The surface this nanobody covers is a patchwork of helices, strands and loops on a flavin reductase like domain-containing protein from Bacillota.

Target sequence: MEINEIFELVPQAAEQLPRGAFLTAGGSCWNPMTIGWAQFGVIWGKPIVTVLVRKSRHTFGLIEQTDVFTVSVPKSGELAKALAFCGSKSGRNVDKERESGLTRLPARAGGADGVKECGSFFECRIVNKRMLDLDELDPELRSRYYGANQALPNGDPHMLYFGEMLGVYKQS

Starting nanobody: QLQLVESGGGLVQAGGSMRLSCAASRNTVDLELGWHRQAPGKQRELVAKIIDDNTNYADSVKGRFTISRDNTKNTVYLQMNSLKVEDTAVYYCAAIDEVKELIYWGQGTQVTVSS

Predicted complex (target, then binder):
Amino acid sequence: MEINEIFELVPQAAEQLPRGAFLTAGGSCWNPMTIGWAQFGVIWGKPIVTVLVRKSRHTFGLIEQTDVFTVSVPKSGELAKALAFCGSKSGRNVDKERESGLTRLPARAGGADGVKECGSFFECRIVNKRMLDLDELDPELRSRYYGANQALPNGDPHMLYFGEMLGVYKQS
Amino acid sequence: QLQLVESGGGLVQAGGSMRLSCAASRNTVDLELGWHRQAPGKQRELVAKIIDDNTNYADSVKGRFTISRDNTKNTVYLQMNSLKVEDTAVYYCAAIDEVKELIYWGQGTQVTVSS
Repeated sequence: MEINEIFELVPQAAEQLPRGAFLTAGGSCWNPMTIGWAQFGVIWGKPIVTVLVRKSRHTFGLIEQTDVFTVSVPKSGELAKALAFCGSKSGRNVDKERESGLTRLPARAGGADGVKECGSFFECRIVNKRMLDLDELDPELRSRYYGANQALPNGDPHMLYFGEMLGVYKQS
Repeated sequence: QLQLVESGGGLVQAGGSMRLSCAASRNTVDLELGWHRQAPGKQRELVAKIIDDNTNYADSVKGRFTISRDNTKNTVYLQMNSLKVEDTAVYYCAAIDEVKELIYWGQGTQVTVSS
């Protein structure tokens, strides 16, 4: 599959991200997490989705135990309540699979199971990860997103997960 | 930008009750709302949270504290009963927007429980 064919769904995903999408990790625990930060591009000659997960999130523990994830993108403006629910910082104290109203969609390209109610899907294999270096971050951004009022526990940096796109598809 | 303003704190005797309020500057229906507290020399900890109709509580306050919201007033409440000296802390209202990766905090209200 050519890189340009893979990227046909990226414009809608990028447009939706400011309103949210879902991240699911592989493994036996299906626990959708709301994200609004991701990148789509080409690194190492491969189509890559980079997602960011704070160390404090329940999904951090899940994704560290697997080498796959899936980004499930709502159709424009849809699923606002589910996005709010799955955005909890205390996800360990909430059974998101049972309480989100969302349905597991079995992976078809070797990624993690997605969120059936979404319109498009990026199934990925993790090929690199890197903890965000807060010392290199612009001071205003560091203060805004990682300062004492925003980082519980202190610092609470994001891990960046670089995912090679295994399959990208839409669902009508 | 969302602004949060707490009220209702003060001095109360052990065993007593107190109700905290947090008024939001705009609609928060789609956000997780919560109360956190920070005792002197300790890290800020979650006390209670609410999203839609789902609530969660720290083990130390279960059965004594109740979080609720009034969407018509953009206000979240914390009803605190059977207060203990160890509940003494600054209580902060929080709203979480995970898409933007931001937590909005109020300025805090002091709750002091005397024996």

Residues are numbered sequentially along each chain, not by an antibody scheme. At the start, the binder's CDR1 and CDR2 loops meet the target helix carrying A84 and S88, while CDR3 reaches across target residues that include P18, W37, R54 and R144.

Each mutant is built on the best binder so far, called the baseline, and compared with it. All structures and outcomes here are computed, and none has been measured in the laboratory.

## Mutant 1: D53->E

Q: D53, in CDR2, has no steady contact with the target. What does lengthening it to glutamate do?

A: Predicted binding is about the same, and the baseline stays. E53 finds no steady partner either, although binder V99 picks up a contact with target G36.

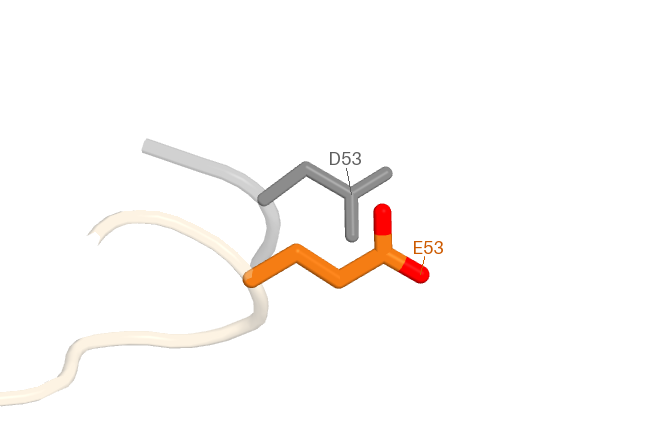
D53->E, with the old side chain gray and the new one orange; target residues, blue in these close-ups, are too distant to appear here. In every panel, a dashed line is a polar contact in that particular model; the text goes by what most predictions agree on, which may be fewer bonds.

## Mutant 2: L33->M and I103->V

Q: L33, in CDR1, makes no steady target contact, and I103, in CDR3, hydrogen-bonds through its backbone to target Q150. How do two conservative swaps fare?

A: The pair is predicted to be harmless but brings no clear gain, so it is not kept. M33 stays off the target, while V103 retains the bond and touches target K89. A backbone bond plausibly tolerates a similar side chain.

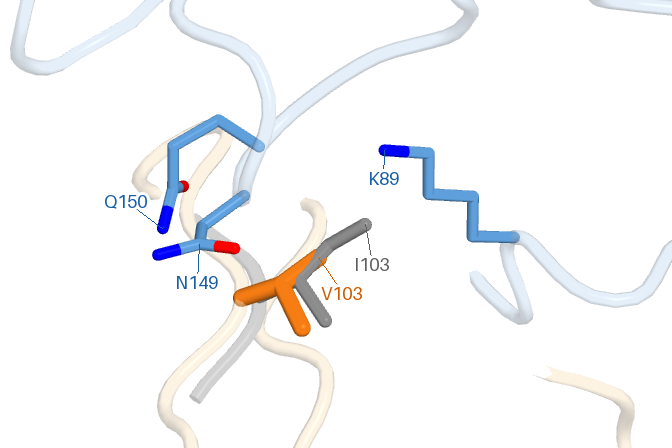
I103->V beside target K89, N149 and Q150.

## Mutant 3: K49->L and V99->W

Q: K49, in CDR2, hydrogen-bonds to target S88, and V99, in CDR3, nestles against target P18, R19 and G20. What happens with leucine and tryptophan in their places?

A: Computed binding goes down sharply, and both mutations are dropped. The binder can no longer be placed reliably on the target. Leucine cannot make the side-chain hydrogen bond and tryptophan may be too bulky, but this mutant does not separate the two effects.

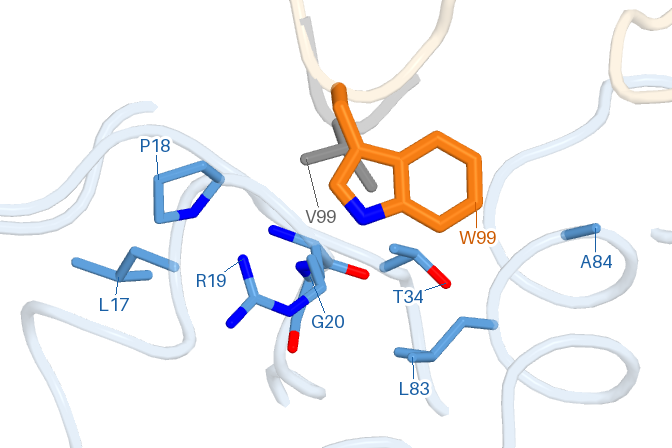
V99->W among target residues including P18, R19, G20 and T34.

## Mutant 4: I96->L

Q: I96, in CDR3, has no steady partner on the target. Does its isomer leucine behave differently?

A: Computed binding hardly moves, and the baseline is unchanged. L96 also lacks a steady contact, which probably explains the indifference.

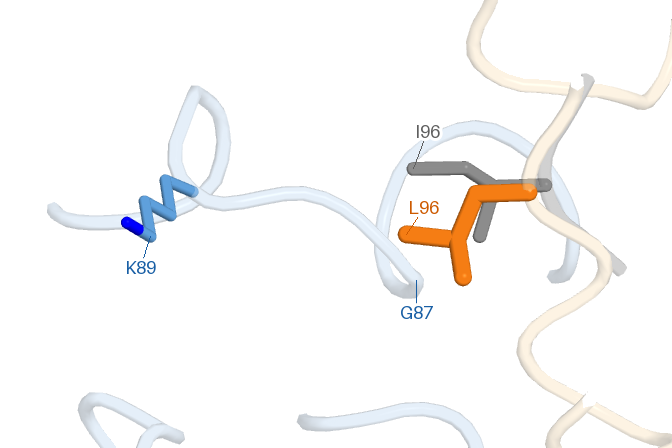
I96->L near target G87 and K89.

## Mutant 5: V99->D

Q: Binder V99 rests on target P18, R19 and G20. What if it alone changes, to aspartate?

A: This mutation is predicted to weaken binding greatly, so valine stays. No dependable bound arrangement emerges. Aspartate is close to valine in size, so the likely cost is burying a charge where a nonpolar side chain sat.

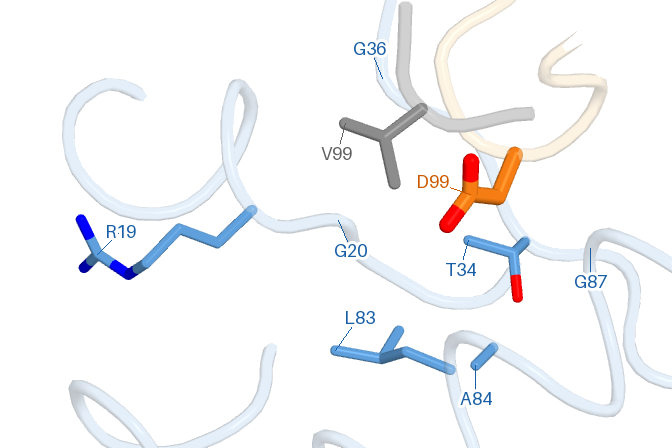
V99->D with target R19, G20, T34 and G36 among its neighbours.

## Mutant 6: D30->V and V99->Y

Q: D30, in CDR1, only grazes target A80 and A84, while binder V99 lies against target P18 to G20. What do valine at 30 and tyrosine at 99 bring?

A: Predicted binding is far weaker, and neither is kept. How this mutant would dock is uncertain. D30->V may contribute, but the similar results with tryptophan and aspartate suggest that position 99 needs a small, nonpolar side chain.

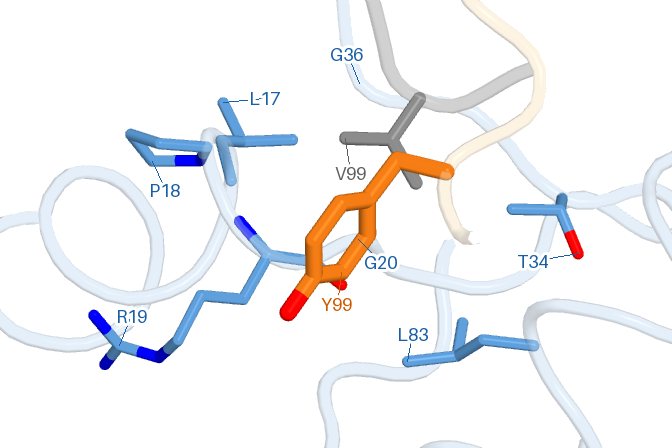
V99->Y, laid onto the earlier design's pose, near target P18, R19, G20 and L83.

## Mutant 7: I51->V and D52->Y

Q: In CDR2, I51 leans on target A84 and D52 just brushes target K81. What follows from trimming the first and making the second aromatic?

A: Computed binding goes up by a large margin, and this mutant becomes the baseline. V51 still touches target A84, Y52 lies against target K81 and A84, and binder E32 gains a hydrogen bond to the backbone of target K89. The ring probably covers the helix better than aspartate does, though neither mutation is tested alone.

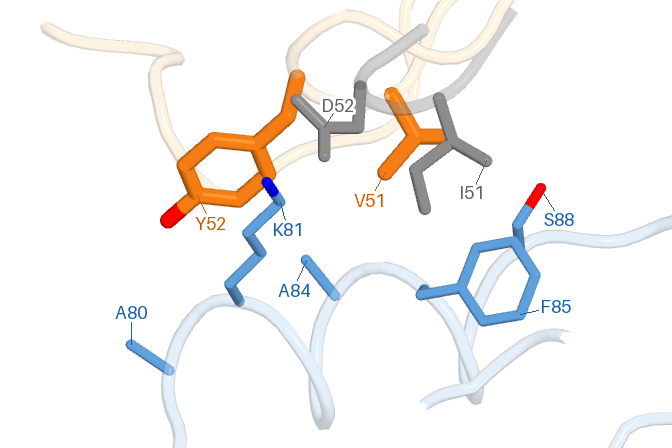
I51->V and D52->Y beside target K81, A84, F85 and S88.

## Mutant 8: E98->H

Q: E98, in CDR3, forms a salt bridge with target R57 and touches target G87. How does histidine compare?

A: It is predicted to strengthen binding and joins the baseline. H98 gives up the salt bridge, hydrogen-bonds to the backbone of target G87 and sits against G87 and S88. Binder K49 and V51 add contacts with target S88, while binder E32, I96 and E101 each lose one elsewhere. A closer fit to the helix seems to outweigh the losses.

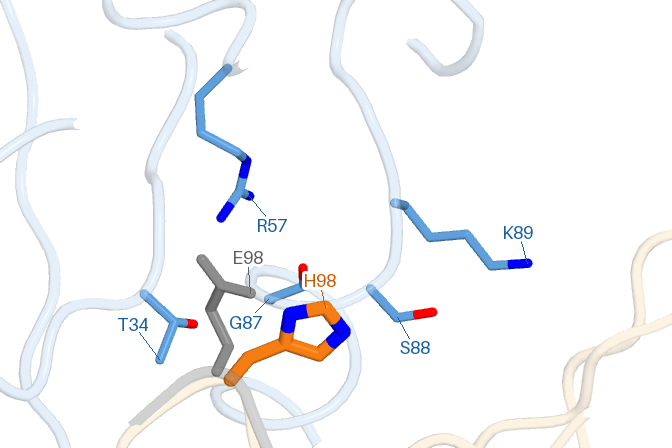
E98->H with target R57, G87 and S88.

## Mutant 9: K49->L and I103->R

Q: Binder K49 now hydrogen-bonds to the backbone of target S88, and binder I103 holds target Q150 through packing and a backbone bond. What do leucine and arginine do here?

A: Together they are predicted to be harmful and are left behind. L49 scarcely reaches target S88, and R103 touches target Q150 without the bond. Losing either hydrogen bond could explain the result.

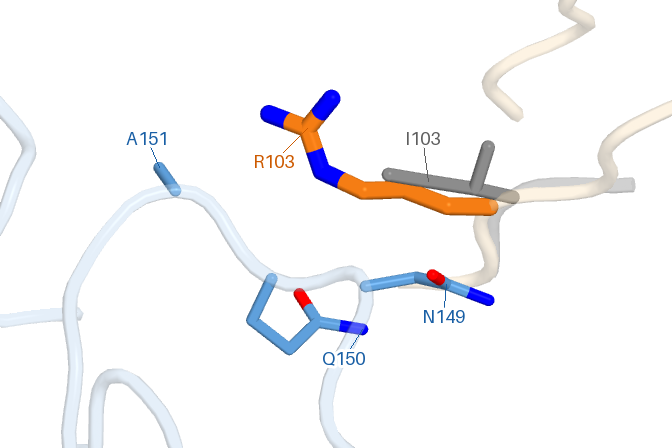
I103->R beside target N149, Q150 and A151.

## Mutant 10: Y52->K and N54->D

Q: In CDR2, Y52 covers target K81 and A84, and N54 rests on target F85 and K89. What if both become charged?

A: Predicted binding is weaker, so the baseline stands. K52 retains only target K81, D54 retains only target F85, and binder D53 loses a salt bridge it has by now formed with K81. Reduced packing and two neighbouring lysines may both contribute.

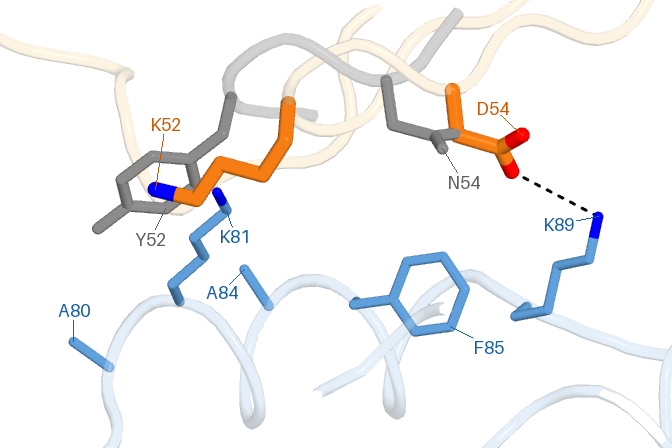
Y52->K and N54->D with target K81, A84, F85 and K89.

## Mutant 11: H98->L

Q: Binder H98 contacts target G87 and S88 and hydrogen-bonds to the G87 backbone. What is the effect of a nonpolar leucine?

A: Computed binding goes down, and histidine stays. L98 touches target T34 and G87, but its side chain cannot hydrogen-bond. Binder E32 and K49 also lose their bonds to target S88. New polar contacts, including one from binder E101 to target R57, apparently do not compensate.

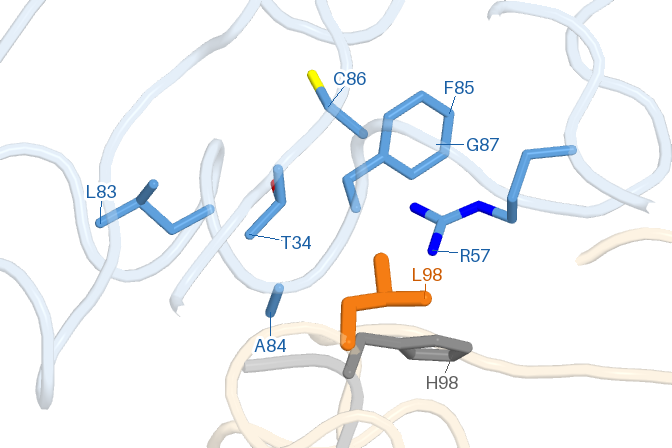
H98->L near target T34, R57 and G87.

## Mutant 12: D53->F and K100->S

Q: Binder D53 forms a salt bridge with target K81, while K100, in CDR3, only skims target W37 and Y145. How do phenylalanine and serine fare?

A: The pair is predicted to weaken binding and is set aside. F53 has no steady contact, S100 remains marginal, and binder W105 shifts its packing from target N149 to A151. The lost salt bridge is a plausible cause, though it is not isolated.

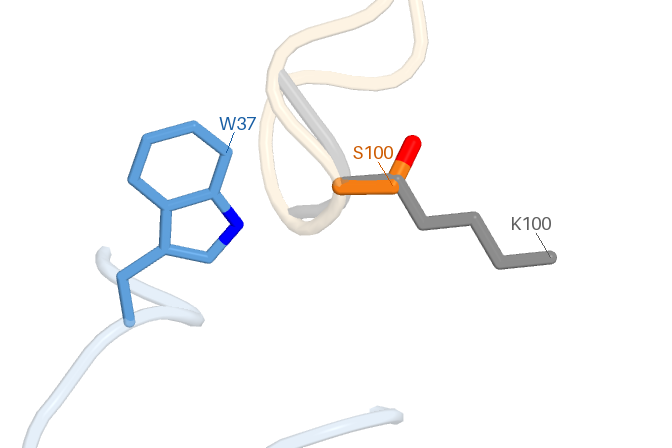
K100->S beside target W37.

## Mutant 13: V29->K

Q: V29, in CDR1, makes no steady target contact. Does a lysine there matter?

A: Predicted binding is essentially unchanged, and the baseline remains. K29 also finds no steady partner, so its charge probably has little to act on.

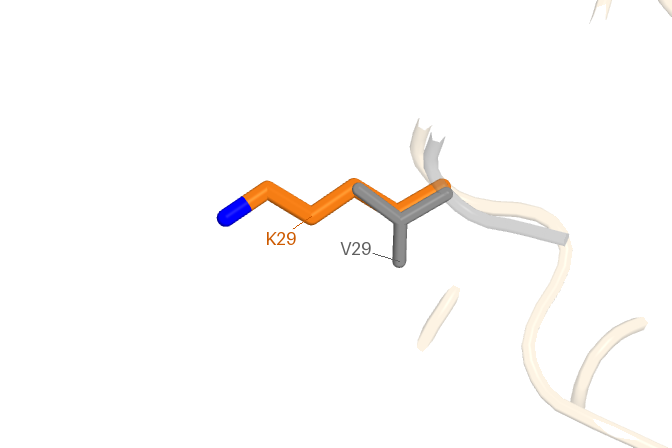
V29->K, with no target residue near enough to be drawn.

## Mutant 14: L102->D

Q: L102, in CDR3, lies against target R144 and Y145. What happens when an acid replaces it?

A: The swap is predicted to be harmless, with no clear advantage, and leucine is retained. D102 exchanges the packing for a salt bridge with target R144, apparently a roughly even trade.

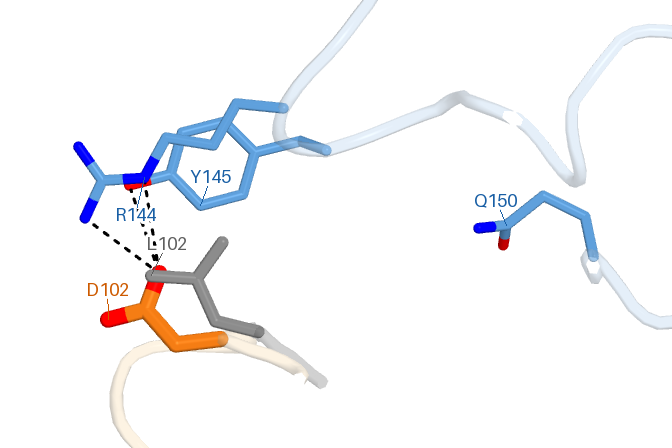
L102->D with target R144, Y145 and Q150.

## Mutant 15: Y52->R and E101->I

Q: Binder Y52 covers target K81 and A84. E101, in CDR3, rests on target W37 and forms a salt bridge with target R54. What do arginine at 52 and isoleucine at 101 do?

A: Computed binding goes down steeply, and the pair is discarded. No trustworthy placement of the binder is found. Isoleucine cannot form the salt bridge and arginine may repel target K81, so either or both could be responsible.

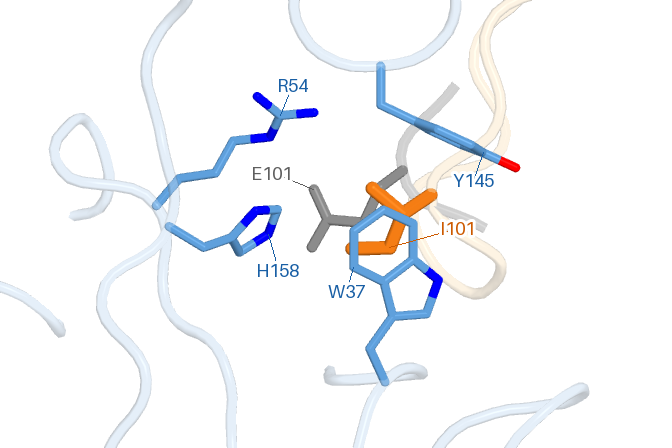
E101->I among target W37, R54, Y145 and H158.

## Mutant 16: V29->K and N56->D

Q: Binder V29 has no steady contact, and N56, in CDR2, hydrogen-bonds to target K89. What does lysine at 29 do together with aspartate at 56?

A: Predicted binding is stronger, and both mutations enter the baseline. D56 packs against target K89 and forms a salt bridge with it, while binder framework residue R44 gains a contact with target N149. K29 still makes no steady contact and is neutral alone, so the gain probably comes from the new charge pair.

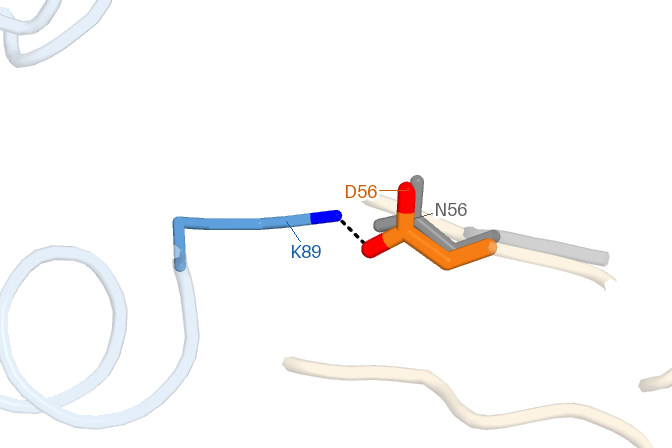
N56->D beside target K89.

## The resulting design

Mutant 16 ranks highest overall, with predicted binding far stronger than that of the start and a confidently modelled interface. It carries V29->K, I51->V, D52->Y, N56->D and E98->H.

Final nanobody: QLQLVESGGGLVQAGGSMRLSCAASRNTKDLELGWHRQAPGKQRELVAKIVYDNTDYADSVKGRFTISRDNTKNTVYLQMNSLKVEDTAVYYCAAIDHVKELIYWGQGTQVTVSS

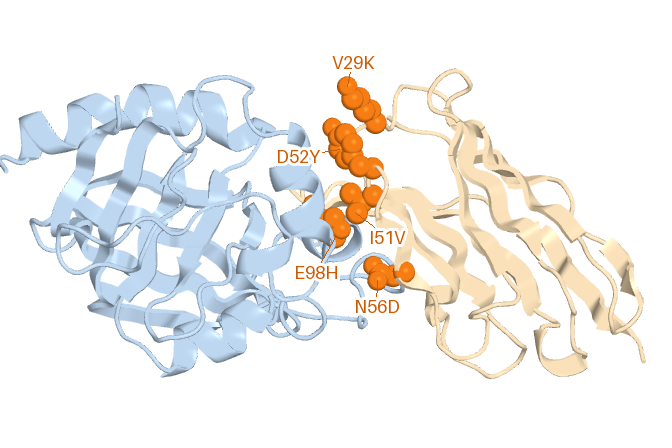
The whole final complex, with the target pale blue, the binder pale orange and the side chains that differ from the start as orange spheres.

## What this target wants from a binder

Along the target stretch from K81 to K89, the predictions favor close packing flanked by acids. Binder V51 and Y52, favored as a pair, cover target A84, while binder D53 and D56 meet target K81 and K89. Hydrogen-bonding side chains suit target G87 and S88: binder E32, K49 and H98 supply them, and histidine at 98 ranks above both glutamate and leucine.

Further along CDR3, the predictions favor a small, nonpolar valine at 99 against target P18 to G20. They also support keeping E101 opposite target R54, though that evidence comes from a double mutant. Binder position 102 accepts leucine or aspartate, and the swaps tried at 29, 33 and 96 make little computed difference.

The clearest thing to avoid is aspartate at binder position 99. Predicted binding is also weaker in double mutants that put a large ring at 99, a positive charge at 52 or 103, or a nonpolar residue at 49, 53 or 101, although those mutants cannot show each mutation's share.